The target is a Staphylococcus protein annotated as a LysR family transcriptional regulator substrate-binding protein, and the sequence used here may be just one domain of it. Its binding site is built from strands, with loops and helices around them.

Target sequence: MCYEYWFDEPFELVFSKNHPLAQSETINLNDLQQQHFYLLEPPGDTFDFKKNQIDPKQMDLSYVKDRESIMNFIATSDNVAICPQSYMKKVNSDIYPHIQLPNASRTIGIYAKKQYHIDNFFNILQISK

The starting design is a 63-residue minibinder: MSPSNAIVIPLNLGSEDEDDKVYLAITPDGNPETVEKAFEEQKEKYTLEESRKRLEEFLDEMF

Co-folded model of the target and the binder:
């Protein structure tokens, strides 16, 4: 089987407009360690604290089955979520302010039995662009 | 808890030949071993209809 990298997608930290972080333009590690996180149950968004050398056992986490529930929970609390940047393009930022997490992304790639299937995929995508 | 933190979605839904299938792979780090593990766990888990739904959701998020 062959694998080819396509692109990375950043993650966003998401919170309510009344959250203390709504006054900040950036976020540091200390701010993250003080938060309660709502995350999708794995594989979820494929977010991984360990990619950034953060032990998830030291974080305050709740795993939830669906995104709508997460968004409702953070809208009425001082809790936070982590969402892919593409998802946040479709969300009202006045209700859900968000800050891009530094050095946090997921990787999108193409997987196939033969390399020429992957090459064909990218050729088609370039034509349809 | 799942041992795999990756998502593998078939892209060529019109082909019945497994040798011709192309998959979207979503992982924390792009590690081919992580993709292969997720593929083996997921390849017979989803019906054609479920795979189409997962692909449509991904495309709606990205575009």
């Amino acid at each position: 089987m062959c694998y080819e990298y396509w692109f990375d997608e950043p993650f966003e930290l998401v919170f309510s407009k009344n959250h203390p972080l709504a006054q900040s333009e950036t976020i540091n590690l200390n701010d993250l360690q003080q938060q309660h996180f709502y995350l999708l149950e794995p594989p979820g968004d494929t977010f991984d604290f360990k990619k950034n050398q953060i032990d998830p056992k030291q974080m305050d986490l709740s795993y939830v089955k669906d995104r709508e529930s997460i968004m409702n929970f953070i809208a009425t609390s001082d809790n936070v979520a982590i969402c892919p940047q593409s998802y946040m393009k479709k969300v009202n930022s006045d209700i859900y302010p968000h800050i891009q997490l530094p050095n946090a992304s997921r990787t999108i790639g193409i997987y196939a039995k033969k390399q020429y299937h992957i090459d064909n995929f990218f050729n088609i995508l370039q034509i349809s662009k | 808890m799942s041992p795999s933190n990756a998502i593998v979605i078939p892209l060529n839904l019109g082909s019945e030949d497994e040798d011709d299938k192309v998959y979207l792979a979503i992982t924390p780090d792009g590690n081919p071993e992580t993709v292969e593990k997720a593929f083996e766990e997921q390849k017979e888990k989803y019906t054609l209809e479920e795979s189409r739904k997962r692909l449509e959701e991904f495309l709606d998020e990205m575009f």

At the outset, the binder's second strand pairs with a target strand, the backbones of binder Y23, A25 and T27 hydrogen bonding to those of target Y111, G109 and T107. Binder N5 and I7 lie against the target loop around T46, and both binder helices add nonpolar contacts. All structures here are predictions, and every change in binding is a computational model's judgment of a predicted interface, with nothing measured. Each candidate is made from, and compared with, the best design so far, called the incumbent.

The first candidate carries L to N at position 24, P to S at 28, D to Y at 29 and F to L at 58. It is a much poorer predicted binder and cannot be placed reliably on the target. In the incumbent, binder L24 rests on target W6 and I108, F58 on I108, and P28 on T46 and D48, while D29 only grazes the surface. Lost nonpolar packing is a plausible cause, though no single mutation can be blamed.

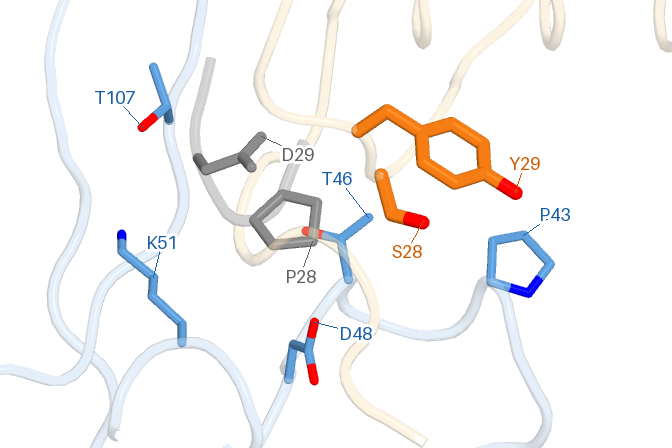
P to S at position 28 and D to Y at 29, overlaid on the incumbent's pose near target T46, D48 and K51, with old side chains gray, new ones orange and target residues blue. The close-ups each come from a single predicted structure, whose polar contacts are dashed; some don't hold up in repeat predictions, and the text doesn't count them.

Next come D to I at position 20, L to N at 24, I to L at 26 and E to L at 36. Again the result is a much poorer predicted binder with no dependable pose. Binder I26 normally fits against target T46, R106 and I108, and leucine branches differently. The polar asparagine at 24, shared with the previous candidate, is another suspect.

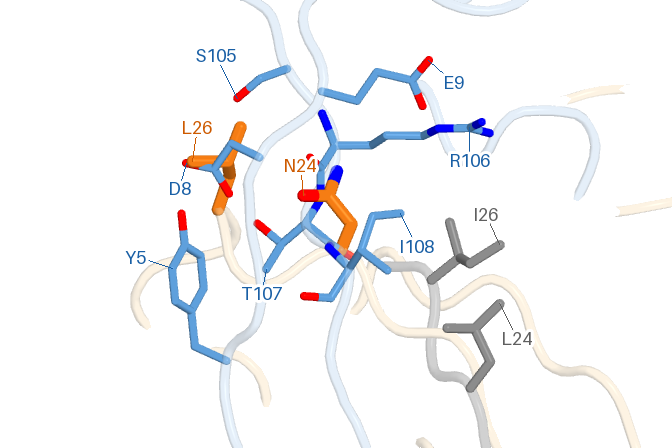
I to L at position 26 and L to N at 24, overlaid on the incumbent's pose near target R106, T107 and I108.

A to R at position 25, on its own, gives a much poorer predicted binder whose placement is uncertain. Binder A25 sits in the middle of the paired strand, its methyl group against target Y3 and its backbone bonded to G109. A long, charged arginine probably cannot fit there without prying the strands apart.

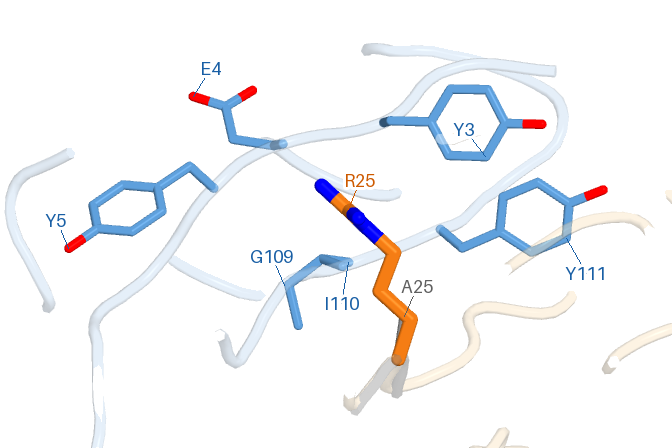
A to R at position 25, with target Y3, G109 and Y111.

With D to N at position 19, predicted binding is about the same, and the incumbent stays. This binder loop residue trades its salt bridge with target K113 for a hydrogen bond and keeps its backbone bond to H117. A neutral polar partner seems to serve the lysine about as well.

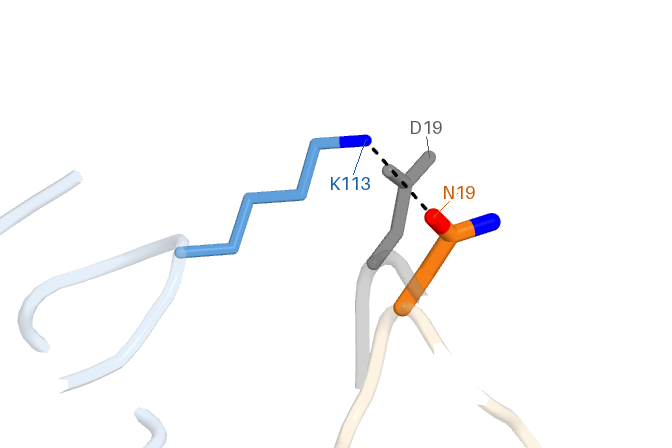
D to N at position 19, with target K113.

N to F at position 5, V to M at 35, F to L at 58 and E to R at 61 together make a poorer predicted binder. Binder F5 touches target P42, giving up the asparagine's contact with T46 and its hydrogen bond to the F47 backbone. M35 keeps the valine's partners, L58 shifts from target I108 to W6, and R61 spreads over target S86, Y87, K89 and K90. These new contacts apparently do not repay the losses, perhaps partly because they put a positive charge beside lysines.

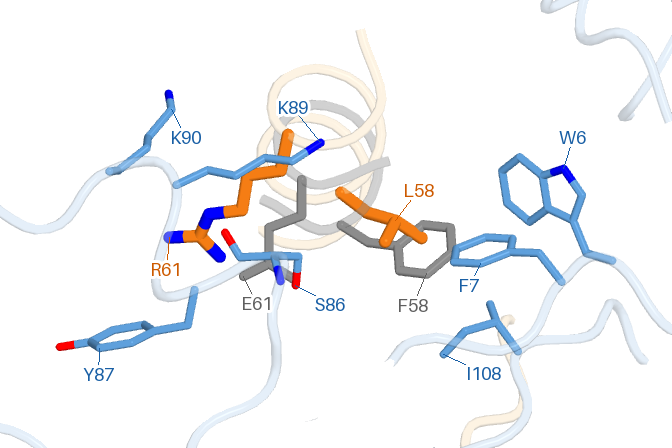
E to R at position 61 and F to L at 58, with the old binder overlaid on the new pose near target W6, Y87, K90 and I108.

D to L at position 20 leaves predicted binding essentially unchanged and is not kept. The binder's aspartate leans on target H117, whereas leucine only brushes it, so this side-chain contact appears to count for little.

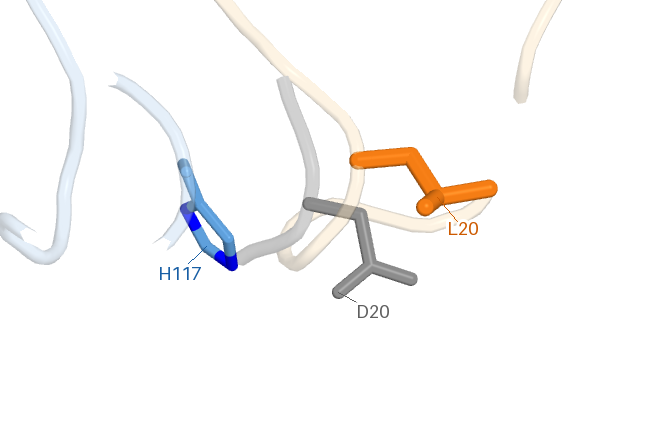
D to L at position 20, with target H117.

I to N at position 7 yields a better predicted binder. On the binder's first strand, isoleucine lies against target P43 and T46. Asparagine keeps the P43 contact and adds a hydrogen bond to the backbone of G44, suggesting that this loop offers a polar group that a hydrocarbon cannot satisfy. Farther away, binder E61 gains a salt bridge with target R67 and contact with Y87, and binder M62 reaches target S86, which may also help. This candidate becomes the incumbent.

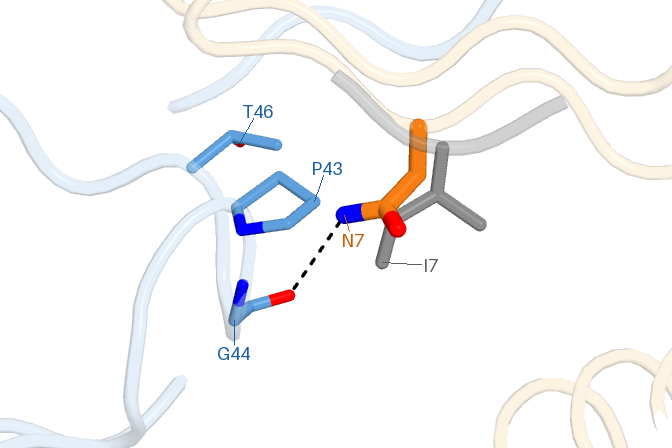
I to N at position 7, with target P43, G44 and T46.

The next candidate combines L to M at position 24, A to S at 25, F to N at 39 and M to Q at 62, and is a much poorer predicted binder. Binder S25 adds a hydrogen bond to target G109 but no longer rests on Y3. Binder M24 loses target W6, N39 loses M1, and Q62 keeps F7 while losing E9 and S86. The salt bridge to target R67 also goes. The likely lesson is that one extra hydrogen bond cannot offset so much lost packing.

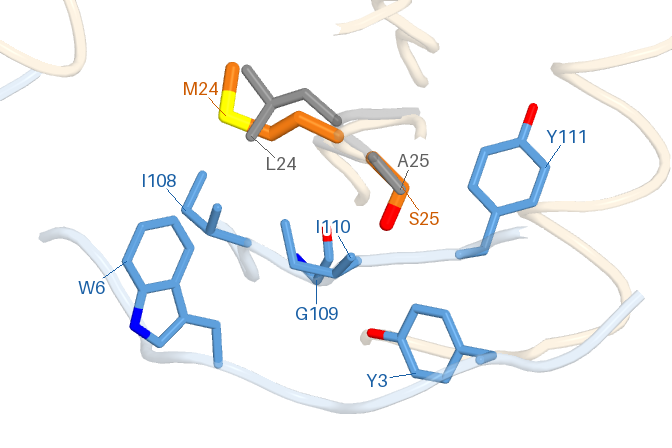
A to S at position 25 and L to M at 24, with target Y3, W6, I108 and G109.

D to N at position 20 is neither a better nor a poorer predicted binder, and the incumbent stands. Both binder side chains touch and hydrogen bond to target H117, so the charge looks dispensable.

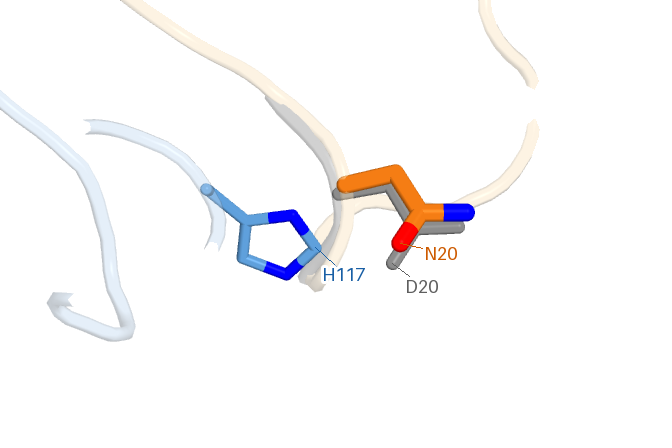
D to N at position 20, with target H117.

Combining L to F at position 11, Y to D at 23, F to Y at 58 and E to P at 61 produces a much poorer predicted binder, with no trustworthy pose. Binder L11 and F58 had rested on target F121 and I108. Aspartate removes the ring that binder Y23 sets against target Y111, and proline removes the salt bridge to target R67 and may disrupt the binder's second helix. Any of these could contribute.

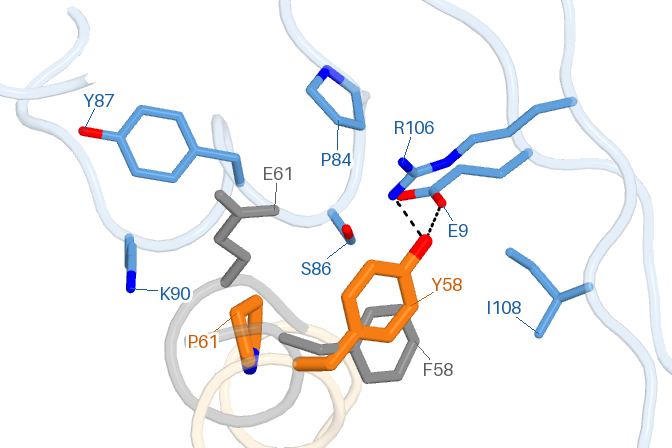
E to P at position 61 and F to Y at 58, with target Y87, K90 and I108.

A candidate with K to R at position 21, Y to K at 23, P to A at 28 and D to M at 29 is a poorer predicted binder. It adopts a different pose, in which binder K23 lies on target H117, having lost both the packing and the backbone pairing with Y111. Binder A28 bonds to target T46 instead of K51, M29 meets target P43, and R21 finds no lasting partner. The original arrangement may depend on Y23 or P28, but their effects are not separated.

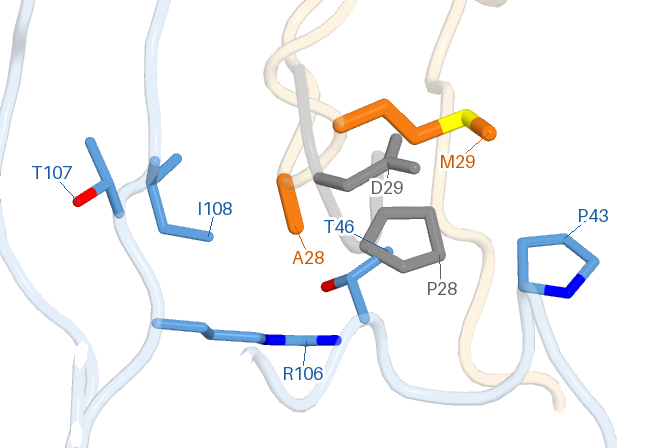
P to A at position 28 and D to M at 29, with the old binder overlaid on the new pose near target P43, T46 and R106.

A to G at position 6 makes a poorer predicted binder. Either residue only skims target P43 and T46, but the neighbors suffer: binder N5 and N7 lose their hydrogen bonds to target F47 and G44. Glycine's flexibility may loosen this stretch in the present design.

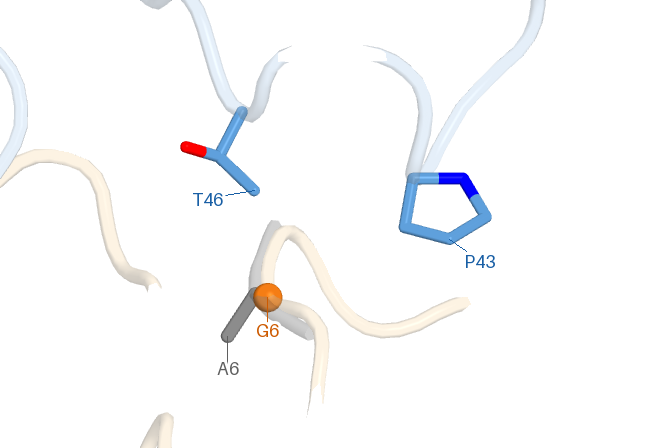
A to G at position 6, with target P43 and T46.

A poorer predicted binder also results from L to E at position 59. The leucine, in the binder's second helix, just grazes target K90, and glutamate forms no lasting contact despite its opposite charge. Binder M62 loses target E9, while binder V22 gains target F121. The contacts explain little, and the leucine may mainly support the binder's fold.

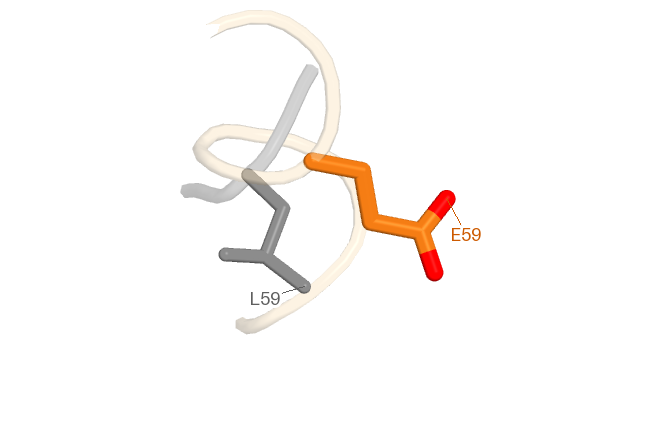
L to E at position 59, with the old binder overlaid on the new pose and no target residue near enough to draw.

Taken together, N to P at position 7, F to K at 58, M to K at 62 and F to L at 63 give a much poorer predicted binder. Binder P7 still touches target P43 but cannot donate a hydrogen bond to G44. The other three residues lose steady contact, giving up target I108, F7, E9, S86 and K90. Lysines probably suit the nonpolar surface of I108 and F7 badly, though the losses at both ends of the binder may matter.

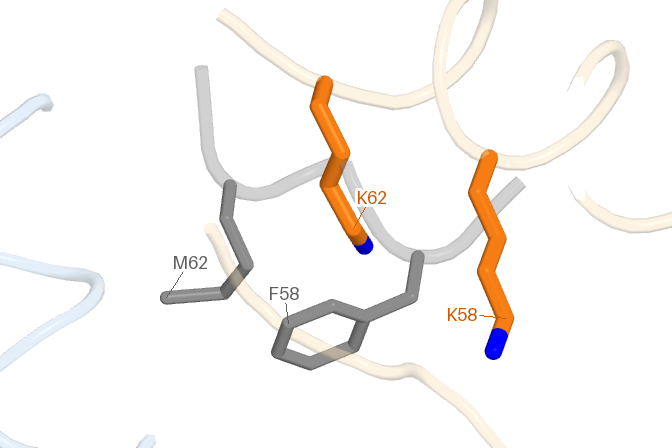
M to K at position 62 and F to K at 58, with the old binder overlaid on the new pose and no target residue near enough to draw.

V to L at position 35 is a poorer predicted binder. The leucine, on the binder's first helix, still meets target Y3 and Y111, but binder P32 loses Y3 and binder E61 loses its salt bridge to target R67. The extra bulk may nudge the binder out of position.

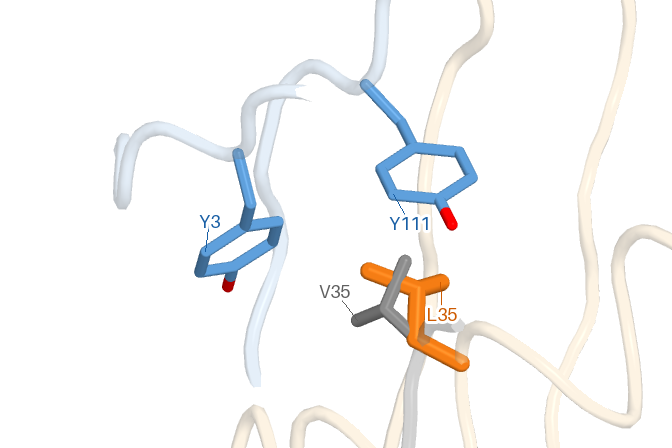
V to L at position 35, with target Y3 and Y111.

A to G at position 6, V to I at 22, F to Y at 39 and S to N at 51 together give a better predicted binder, and all four pass into the new incumbent. Binder I22 still lies on target H117 and Y39 on target M1 and Y111, while G6 stays marginal and N51 makes no steady contact. Some interactions even vanish, including the bond from binder N5 to target F47, so the contacts do not explain the gain. Slightly larger side chains at 22 and 39 might fit more snugly. Since G6 was unfavorable alone, its effect either depends on context or is outweighed here.

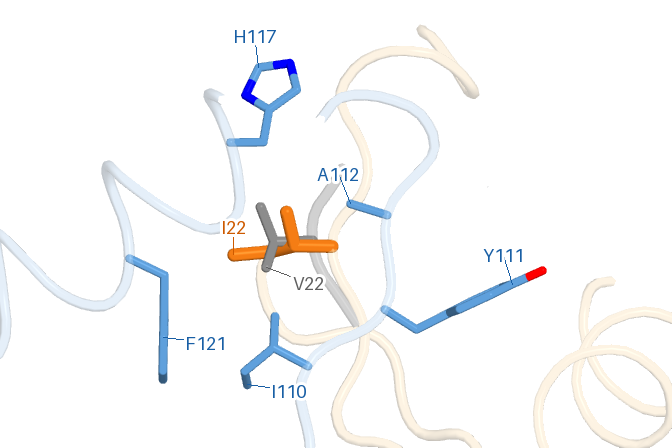
V to I at position 22, with target H117 and F121.

D to L at position 19, D to N at 20, I to L at 26 and G to Y at 30 give a much poorer predicted binder that cannot be positioned with confidence. N20 was harmless alone in an earlier incumbent, which points toward the others. Binder L19 cannot form a salt bridge with target K113, L26 reshapes the side chain resting on target T46 and R106, and Y30 adds bulk near target Y3 and T107.

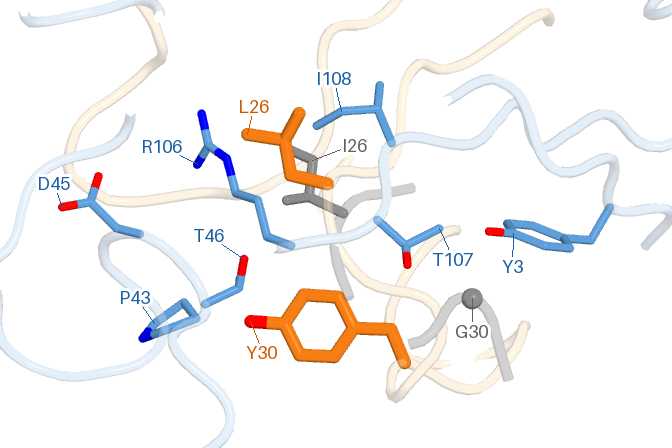
I to L at position 26 and G to Y at 30, with target Y3, T46, R106 and T107.

The best design overall therefore carries G6, N7, I22, Y39 and N51. It is a much better predicted binder than the starting design, and its interface is modelled with confidence.

Final sequence: MSPSNGNVIPLNLGSEDEDDKIYLAITPDGNPETVEKAYEEQKEKYTLEENRKRLEEFLDEMF

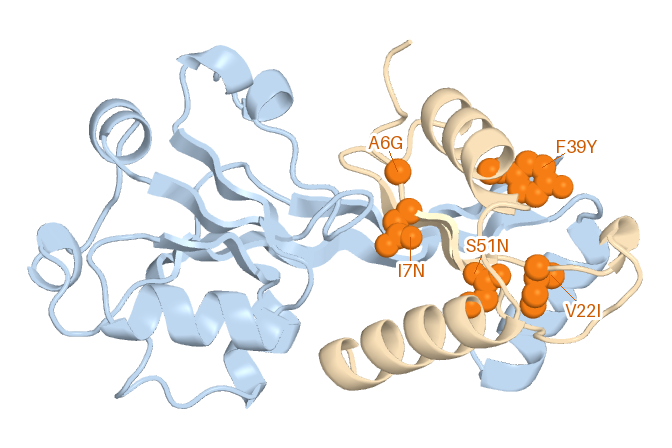
The whole final complex, with the target pale blue, the binder pale orange and side chains that differ from the start as orange spheres.

For this target, the predictions favor a binder strand that pairs with target T107, G109 and Y111, with a small alanine at binder position 25. Around it they favor nonpolar packing: binder Y23, V35 and an aromatic residue at 39 on target Y111, L24 on W6, I26 and P28 on T46, F58 on I108, and M62 on F7. Apart from 25 and 35, these positions were changed only in groups, so their individual importance is less certain.

The predictions also favor asparagine at binder position 7, bonded to the target's G44 backbone, and the best design keeps binder E61 paired with target R67. Binder position 19 accepts aspartate or asparagine, and position 20 accepts leucine as well. The changes to avoid are arginine at 25, leucine at 35, glutamate at 59, glycine at 6 on its own, and combinations that put polar or charged side chains where the binder's nonpolar ones meet the target.